Side-chain chemistry at an antibody interface with ribosomal protein bS6

A binder for the small ribosomal subunit protein bS6 from Chloroflexota faces a mixed chemical problem. The site lies mostly on β-strands, where aliphatic and aromatic side chains sit among glutamates, lysines and arginine. An antibody must cover the nonpolar surface without stranding the neighbouring charges away from water or a partner.

Target sequence: MVSNYELIFIVHPSVSDEELAGEITKVSDLVAKLGGSTSEVTQWGRKKLAYPIKKSNEGNYVLAKIDLNPTKIGEFDSSLKMSNTVLRHLIVNPNN

Starting antibody Fv: VH: EVQLLESGGGLVQPGGSLRLSCAASGFTNSLGMLSWVRQAPGKGLELVSDIPSNEEFGATYYSDSVKDRFTISRDDSKNTLYLQMNSLRAEDTAVYYCTVRIVSGTNYWGQGTLVTVSS VL: DIQLTQSPSSLSASVGDRVTITCRASQSNKGLPKIKTHWYQQKPGKAPKLLIYRTSRLQSGVPSRFSGSGSGTDFTLTISSLQPEDFATYYCQHAYTVNGTFGGGTKVEIK

Structure prediction before any mutation:
Amino acid sequence: MVSNYELIFIVHPSVSDEELAGEITKVSDLVAKLGGSTSEVTQWGRKKLAYPIKKSNEGNYVLAKIDLNPTKIGEFDSSLKMSNTVLRHLIVNPNN
Amino acid sequence: EVQLLESGGGLVQPGGSLRLSCAASGFTNSLGMLSWVRQAPGKGLELVSDIPSNEEFGATYYSDSVKDRFTISRDDSKNTLYLQMNSLRAEDTAVYYCTVRIVSGTNYWGQGTLVTVSS
Amino acid sequence: DIQLTQSPSSLSASVGDRVTITCRASQSNKGLPKIKTHWYQQKPGKAPKLLIYRTSRLQSGVPSRFSGSGSGTDFTLTISSLQPEDFATYYCQHAYTVNGTFGGGTKVEIK
């Protein structure tokens, strides 16, 4: 059984606009490996951060809907934390 | 369903200040972009400023026409979006709309509040 | 930044006519996901109303005579059979940038 989540993640500014699609694919592939699916991908573009993250003052913001078994959220979260290119992420359940 | 209600508009002299408020109801923890959009009399729509709905991702945007004069902020405990407008000019005269764009692409608009800047 | 140019700026049409409004982006996203647009209807004294989101998706409660399409840099809003309540100004908006820019608007007048 899957639940509906929303994901926001910030990609390191050194990743070019051309390379960003590959980073988004890596995230969606990770969701798929955990038995879920990704939809409604939206790029909000490069924004200056309120404070530096991993020595970066900006990042490229990406939002998506994720369908994933709640028991897999922790594993997904941990995988994103270990990414070399994702500066920050947040997974929310919009129904809570 | 999301409902948005703007307030705080009014008549002000050039150089003055106003704070606009947008009270949201029905808004949940959905990720989105909270925005102020304005429309001068007889003119089109202009994005003024926006801020992500989650405070931890609090990067802001300001159009060049309002940069350094306007400040967007929110109070998540009151589910309220603000626009502090300083050093107002005649060209800031407009109806100001509060909007929310959510991750699914659907968005919501308030009814607008009129700001008139005139001597 | 991406500029949106709408055409025509105004038009007159009769009830029952097919009406098409065009929105052109100044550039495409360089290898990123395709540009998407939103379309809004605005009547005098009212807030804009979302009609079409993400280029082609019809907003709930909007009549099926409204449709959107497009790709690359060219986008259209079509009203298949114009009704008296459709006289309004229509705006496109770039859906996927932080700046969320709007087109200049198209005023539709009913003869």

All structures and outcomes here are computed by structure prediction, and none is measured in a laboratory. HC and LC denote the antibody's heavy and light chains, each numbered sequentially rather than by an antibody convention.

In the starting design, which is the first lead, HC L31 and HC F57 cover hydrophobic surface around target I8. Salt bridges join HC D50 to target K47, HC E56 to target R88, and LC R54 and R57 to target E40.

Trial 1 combines HC M33I with LC V98G, and the short version is likely better binding. In CDR-H1, methionine lies against target W44 and K47, whereas isoleucine keeps only W44. In CDR-L3, glycine gives up a backbone hydrogen bond to W44 and merely grazes the target. Elsewhere, HC S104 gains a hydrogen bond to target E6, and LC Y96 meets target Q43. Less bulk may let the loops settle differently, but neither mutation can be credited alone. Both are carried forward.

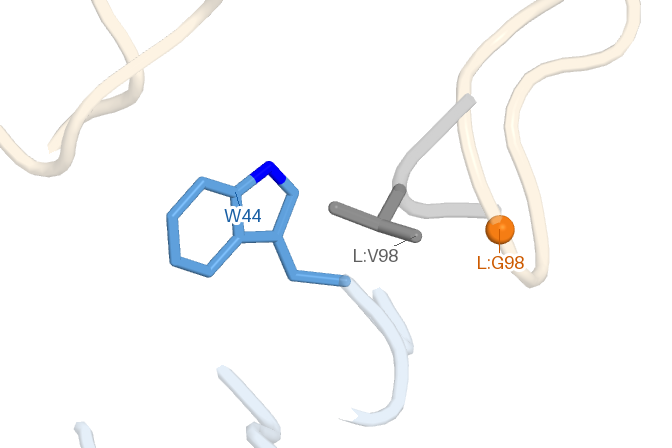
LC V98G near target W44, with the old binder overlaid on the new pose, the old side chain in gray, the new in orange and target residues in blue. Only one of the repeated predictions is pictured each time, with dashes for its possible hydrogen bonds; some don't hold up in repeat predictions, and the text doesn't count them.

Trial 2 makes HC N54Q in CDR-H2, and predicted binding goes down. Asparagine only skims target L90, while the longer glutamine rests against it. Pressing a polar amide onto leucine may cost more in lost hydration than the contact repays.

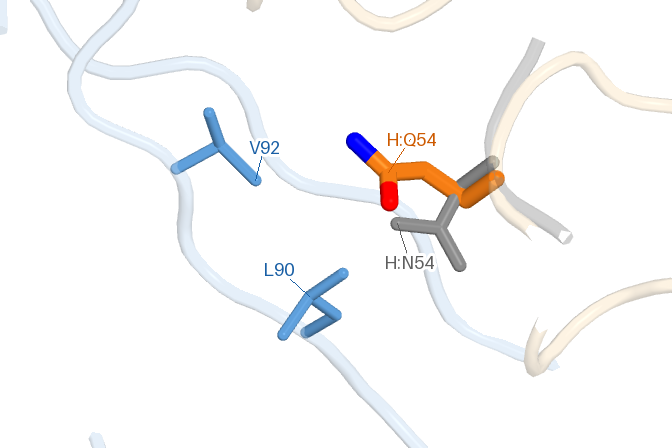
HC N54Q beside target L90 and V92.

Under HC P52I, in trial 3, the modelled interface becomes much stronger. Proline at this CDR-H2 position touches target W44; isoleucine keeps that contact and reaches I8 and L63. A branched hydrocarbon plausibly fills the space between these nonpolar side chains, outweighing the loss of LC Y96's side contact with target Q43. This variant becomes the current lead.

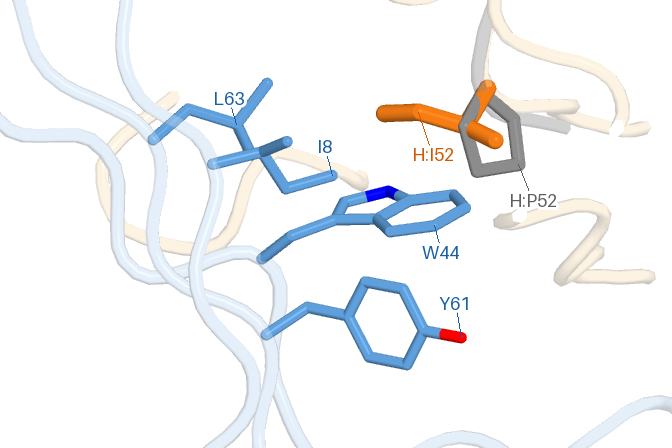
HC P52I among target I8, W44, Y61 and L63.

In trial 4, the HC N29F variant's engagement with the target likely fades. The CDR-H1 asparagine lies against target P94 and hydrogen-bonds to the backbone of N96. Phenylalanine cannot make that side-chain bond and only brushes the same loop, so its ring seems to offer little in return.

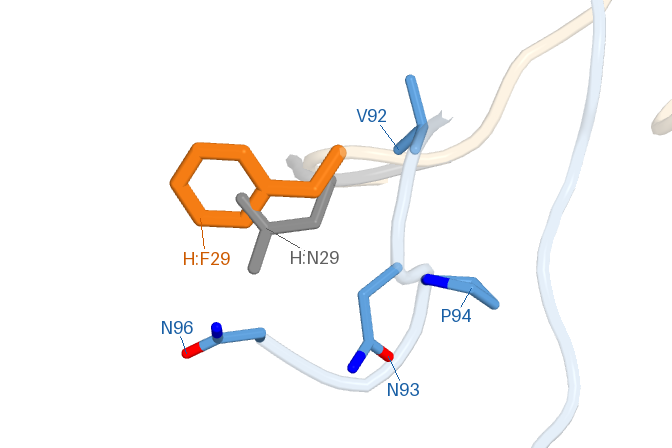
HC N29F near target V92, N93, P94 and N96.

Predicted affinity after LC P33Y, in trial 5, stands about level with that of the current lead. In CDR-L1, proline touches target Q43; tyrosine extends to A21, I24 and V41, and backbone hydrogen bonds to Q43 form from it and from LC G31. However, LC Y96 loses its backbone bond to Q43, and LC N99 its bond to target K47. Gains and losses appear to cancel, and proline stays.

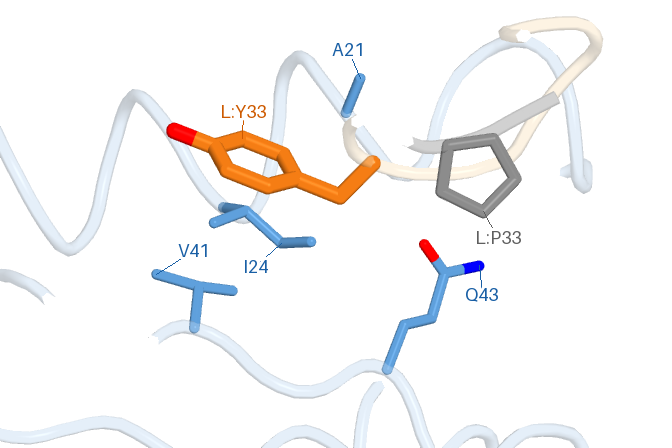
LC P33Y with target A21, I24, V41 and Q43.

After HC S30G and LC G100Y, in trial 6, the binder is expected to hold the target more loosely than the current lead does. Serine and glycine at HC 30 both just skirt target E6 and P94, and neither residue at LC 100 engages the target consistently. HC S104 loses contact with target K65. The contacts explain little, although glycine might make CDR-H1 too flexible.

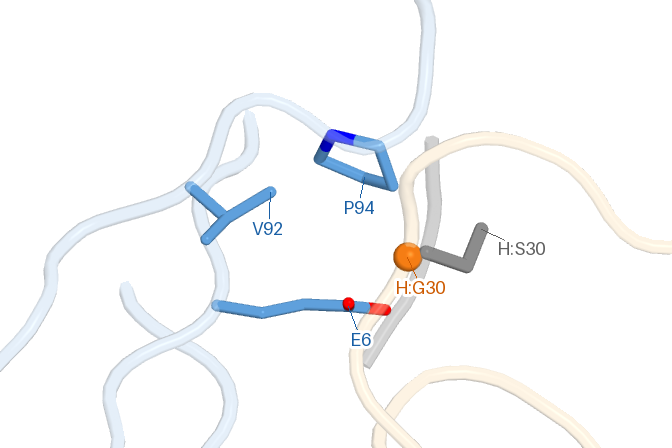
HC S30G near target E6, V92 and P94.

Trial 7 pairs LC P33Y with LC G100Y, and the likely result is no change. Tyrosine 33 again trades contact with target Q43 for A21, I24 and V41, while tyrosine 100 still finds no stable partner. Since LC G100Y is tolerated here, HC S30G is the likelier cause of the preceding decline, though it is not tested alone. Neither tyrosine is kept.

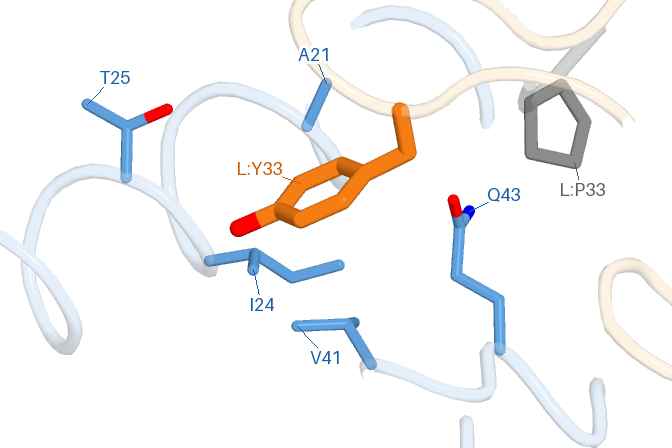
LC P33Y with target A21, I24, T25, V41 and Q43, the old binder overlaid on the new pose.

With HC V103I and LC T97N, in trial 8, computed binding drops. The larger CDR-H3 residue keeps target L63 and A64 but loses E6. Asparagine in CDR-L3 meets target G45 and forms a backbone bond to Q43, which threonine scarcely reaches. Meanwhile, backbone bonds from LC Y96 to Q43 and HC S104 to E6 disappear, as does HC L31's contact with target L7. Either mutation could be disturbing the fit along the strands.

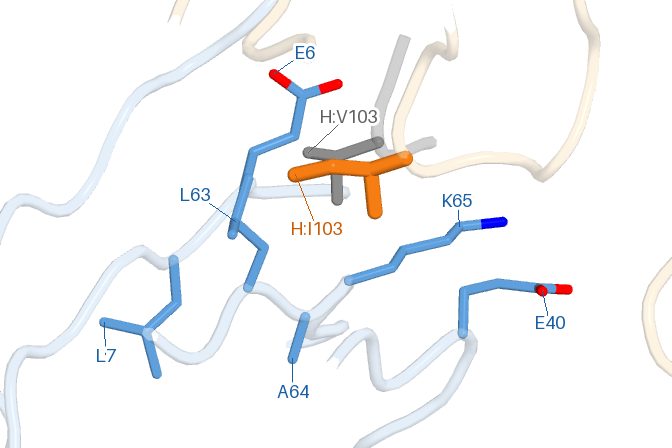
HC V103I with target E6, L7, E40, L63, A64 and K65.

Under HC S30E and HC D50T, in trial 9, the predicted interface becomes much weaker. Glutamate settles against target P94, which serine only grazes, and threonine nearly loses aspartate's contact with target W44. A new negative charge near target E6 and poorer coverage of the tryptophan are both plausible costs, but this pair cannot separate them.

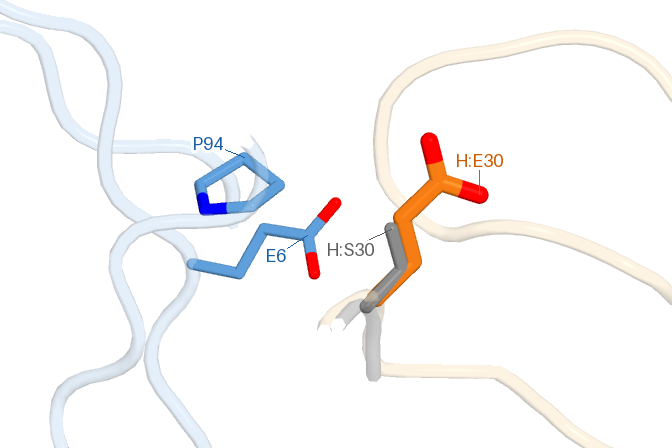
HC S30E near target E6 and P94.

In trial 10, the HC I52Y variant's engagement with the target likely falls sharply. Tyrosine retains target I8 and W44 but loses L63. HC D50 also leaves W44, and HC S104 loses its backbone bond to target E6. The space that accepts isoleucine seems poorly shaped for a long, flat ring.

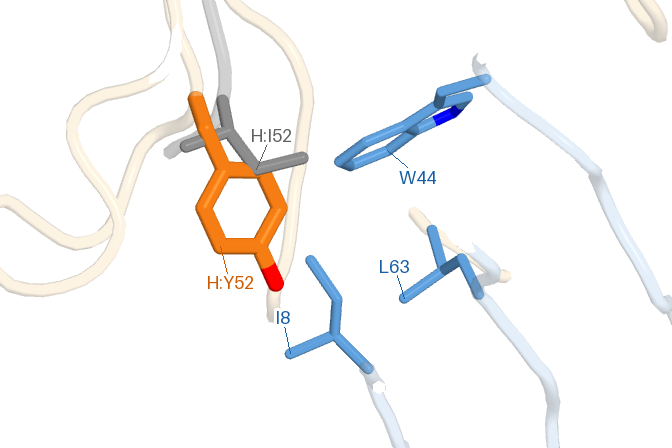
HC I52Y among target I8, W44 and L63.

Expected affinity after LC G98M, in trial 11, stands below that of the current lead. Glycine hardly meets target Q43 and W44, whereas methionine presses against G45 and K47. LC Y96 exchanges its backbone bond to Q43 for contact and a hydrogen bond with target V41. Bulk here may push CDR-L3 out of register, which would also fit the earlier result on removing valine.

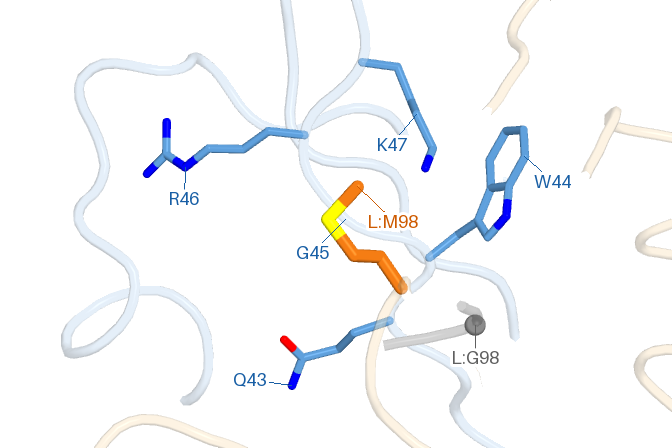
LC G98M along target Q43 to K47, the old binder overlaid on the new pose.

After HC N29S and HC I33L, in trial 12, the modelled binder holds on far more loosely than the current lead. The shorter serine loses target P94 and N96, while leucine, like isoleucine, touches target W44. HC L31 loses its hold on target E6 and L7. New polar links from HC D50, E56 and T60 to target K47, Y51 and K48, respectively, do not compensate. Losing the asparagine's anchor fits trial 4, but leucine may share responsibility.

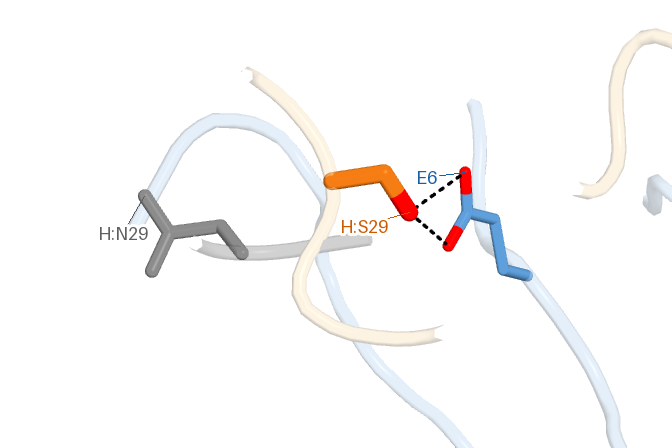
HC N29S near target E6, the old binder overlaid on the new pose.

For HC D50N, in trial 13, the verdict is likely no change in binding. Asparagine preserves aspartate's contact with target W44 and adds a hydrogen bond to it, while LC Y96 gains contact with target V41. The charge appears dispensable, consistent with the starting salt bridge to target K47 being absent in the current lead. Aspartate is retained.

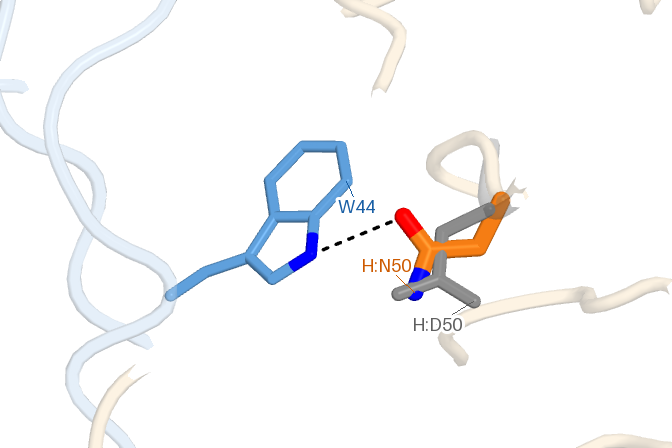
HC D50N beside target W44.

Trial 14 introduces LC R54N in CDR-L2, and predicted binding declines. Arginine lies against target E40 and forms a salt bridge; the short, neutral asparagine offers only a hydrogen bond. HC S104 also loses contacts with target E6 and K65, although HC V103 gains K65 and LC Y96 gains target Q43. The charge pair probably helps hold both chains in position.

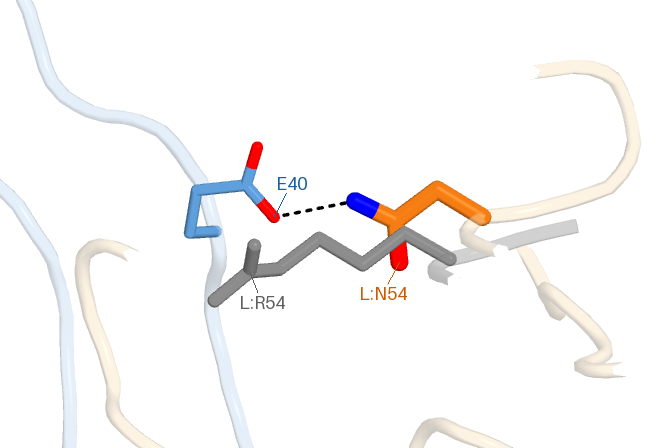
LC R54N beside target E40.

Under HC L31V and HC A59S, in trial 15, the interface is expected to weaken. Valine keeps leucine's backbone bond to target E6 but swaps contact with L7 for L63. Serine keeps alanine's neighbours, target W44, K47 and Y61, and adds hydrogen bonds to Y61 and the K48 backbone. HC N54 gains target L90, while LC N99 loses its bond to K47. Reduced hydrophobic bulk or the cost of dehydrating a hydroxyl could be responsible.

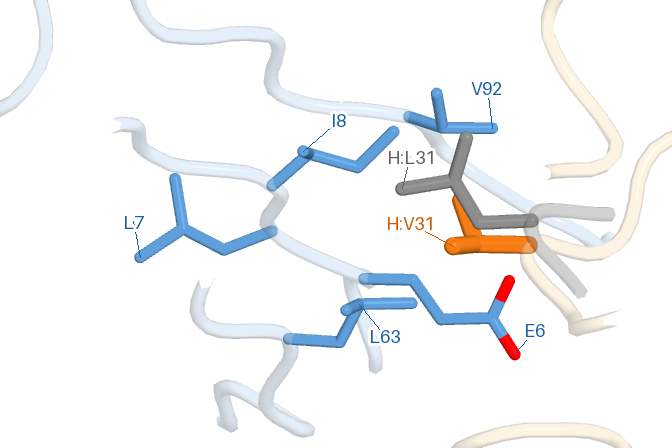
HC L31V with target E6, L7, I8, L63 and V92.

In trial 16, the HC R101T variant's engagement with the target likely diminishes. Neither side chain makes lasting contact with the target, yet nearby HC S104 loses its hydrogen bonds and packing with target E6. HC D50 regains its salt bridge to target K47, and HC V103 meets target K65, without offsetting the loss. Arginine may act indirectly by supporting the shape of CDR-H3.

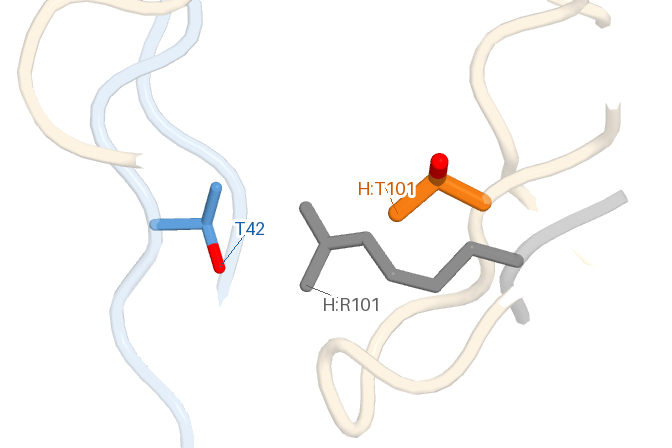
HC R101T with target T42.

The best design overall is that of trial 3, carrying HC M33I, HC P52I and LC V98G. Its interface is modelled with confidence, and its predicted binding is far better than that of the start.

Final design: VH: EVQLLESGGGLVQPGGSLRLSCAASGFTNSLGILSWVRQAPGKGLELVSDIISNEEFGATYYSDSVKDRFTISRDDSKNTLYLQMNSLRAEDTAVYYCTVRIVSGTNYWGQGTLVTVSS VL: DIQLTQSPSSLSASVGDRVTITCRASQSNKGLPKIKTHWYQQKPGKAPKLLIYRTSRLQSGVPSRFSGSGSGTDFTLTISSLQPEDFATYYCQHAYTGNGTFGGGTKVEIK

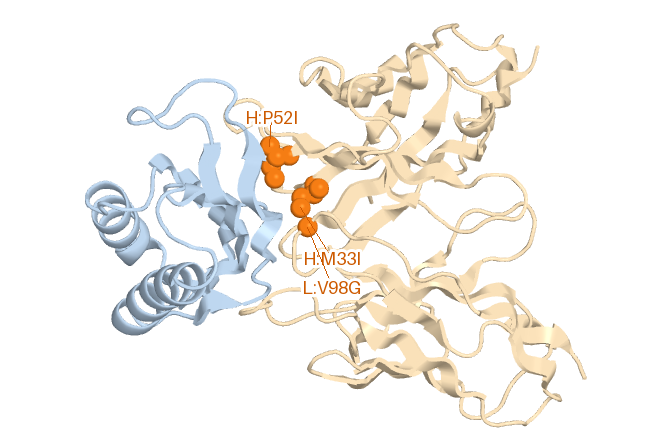
The final complex, with the target in pale blue, the binder in pale orange and side chains that differ from the start as orange spheres.

The predictions favor a closely fitted hydrophobic centre. The clearest preference is isoleucine at HC 52, between target I8, W44 and L63, rather than proline or tyrosine. HC L31, I33, F57, A59 and V103 surround it, although their individual contributions are not isolated. HC 50 accepts aspartate or asparagine against target W44.

Around this centre, the predictions favor asparagine at HC 29 for the target N96 backbone, arginine at LC 54 for target E40, and a CDR-H3 that retains HC R101 and keeps HC S104 bonded to target E6. They argue against a bulky side chain at LC 98, glutamine at HC 54 and, less certainly, changing HC S30. Extra contacts bring no predicted benefit in these trials when they displace existing hydrogen bonds to the target's strands.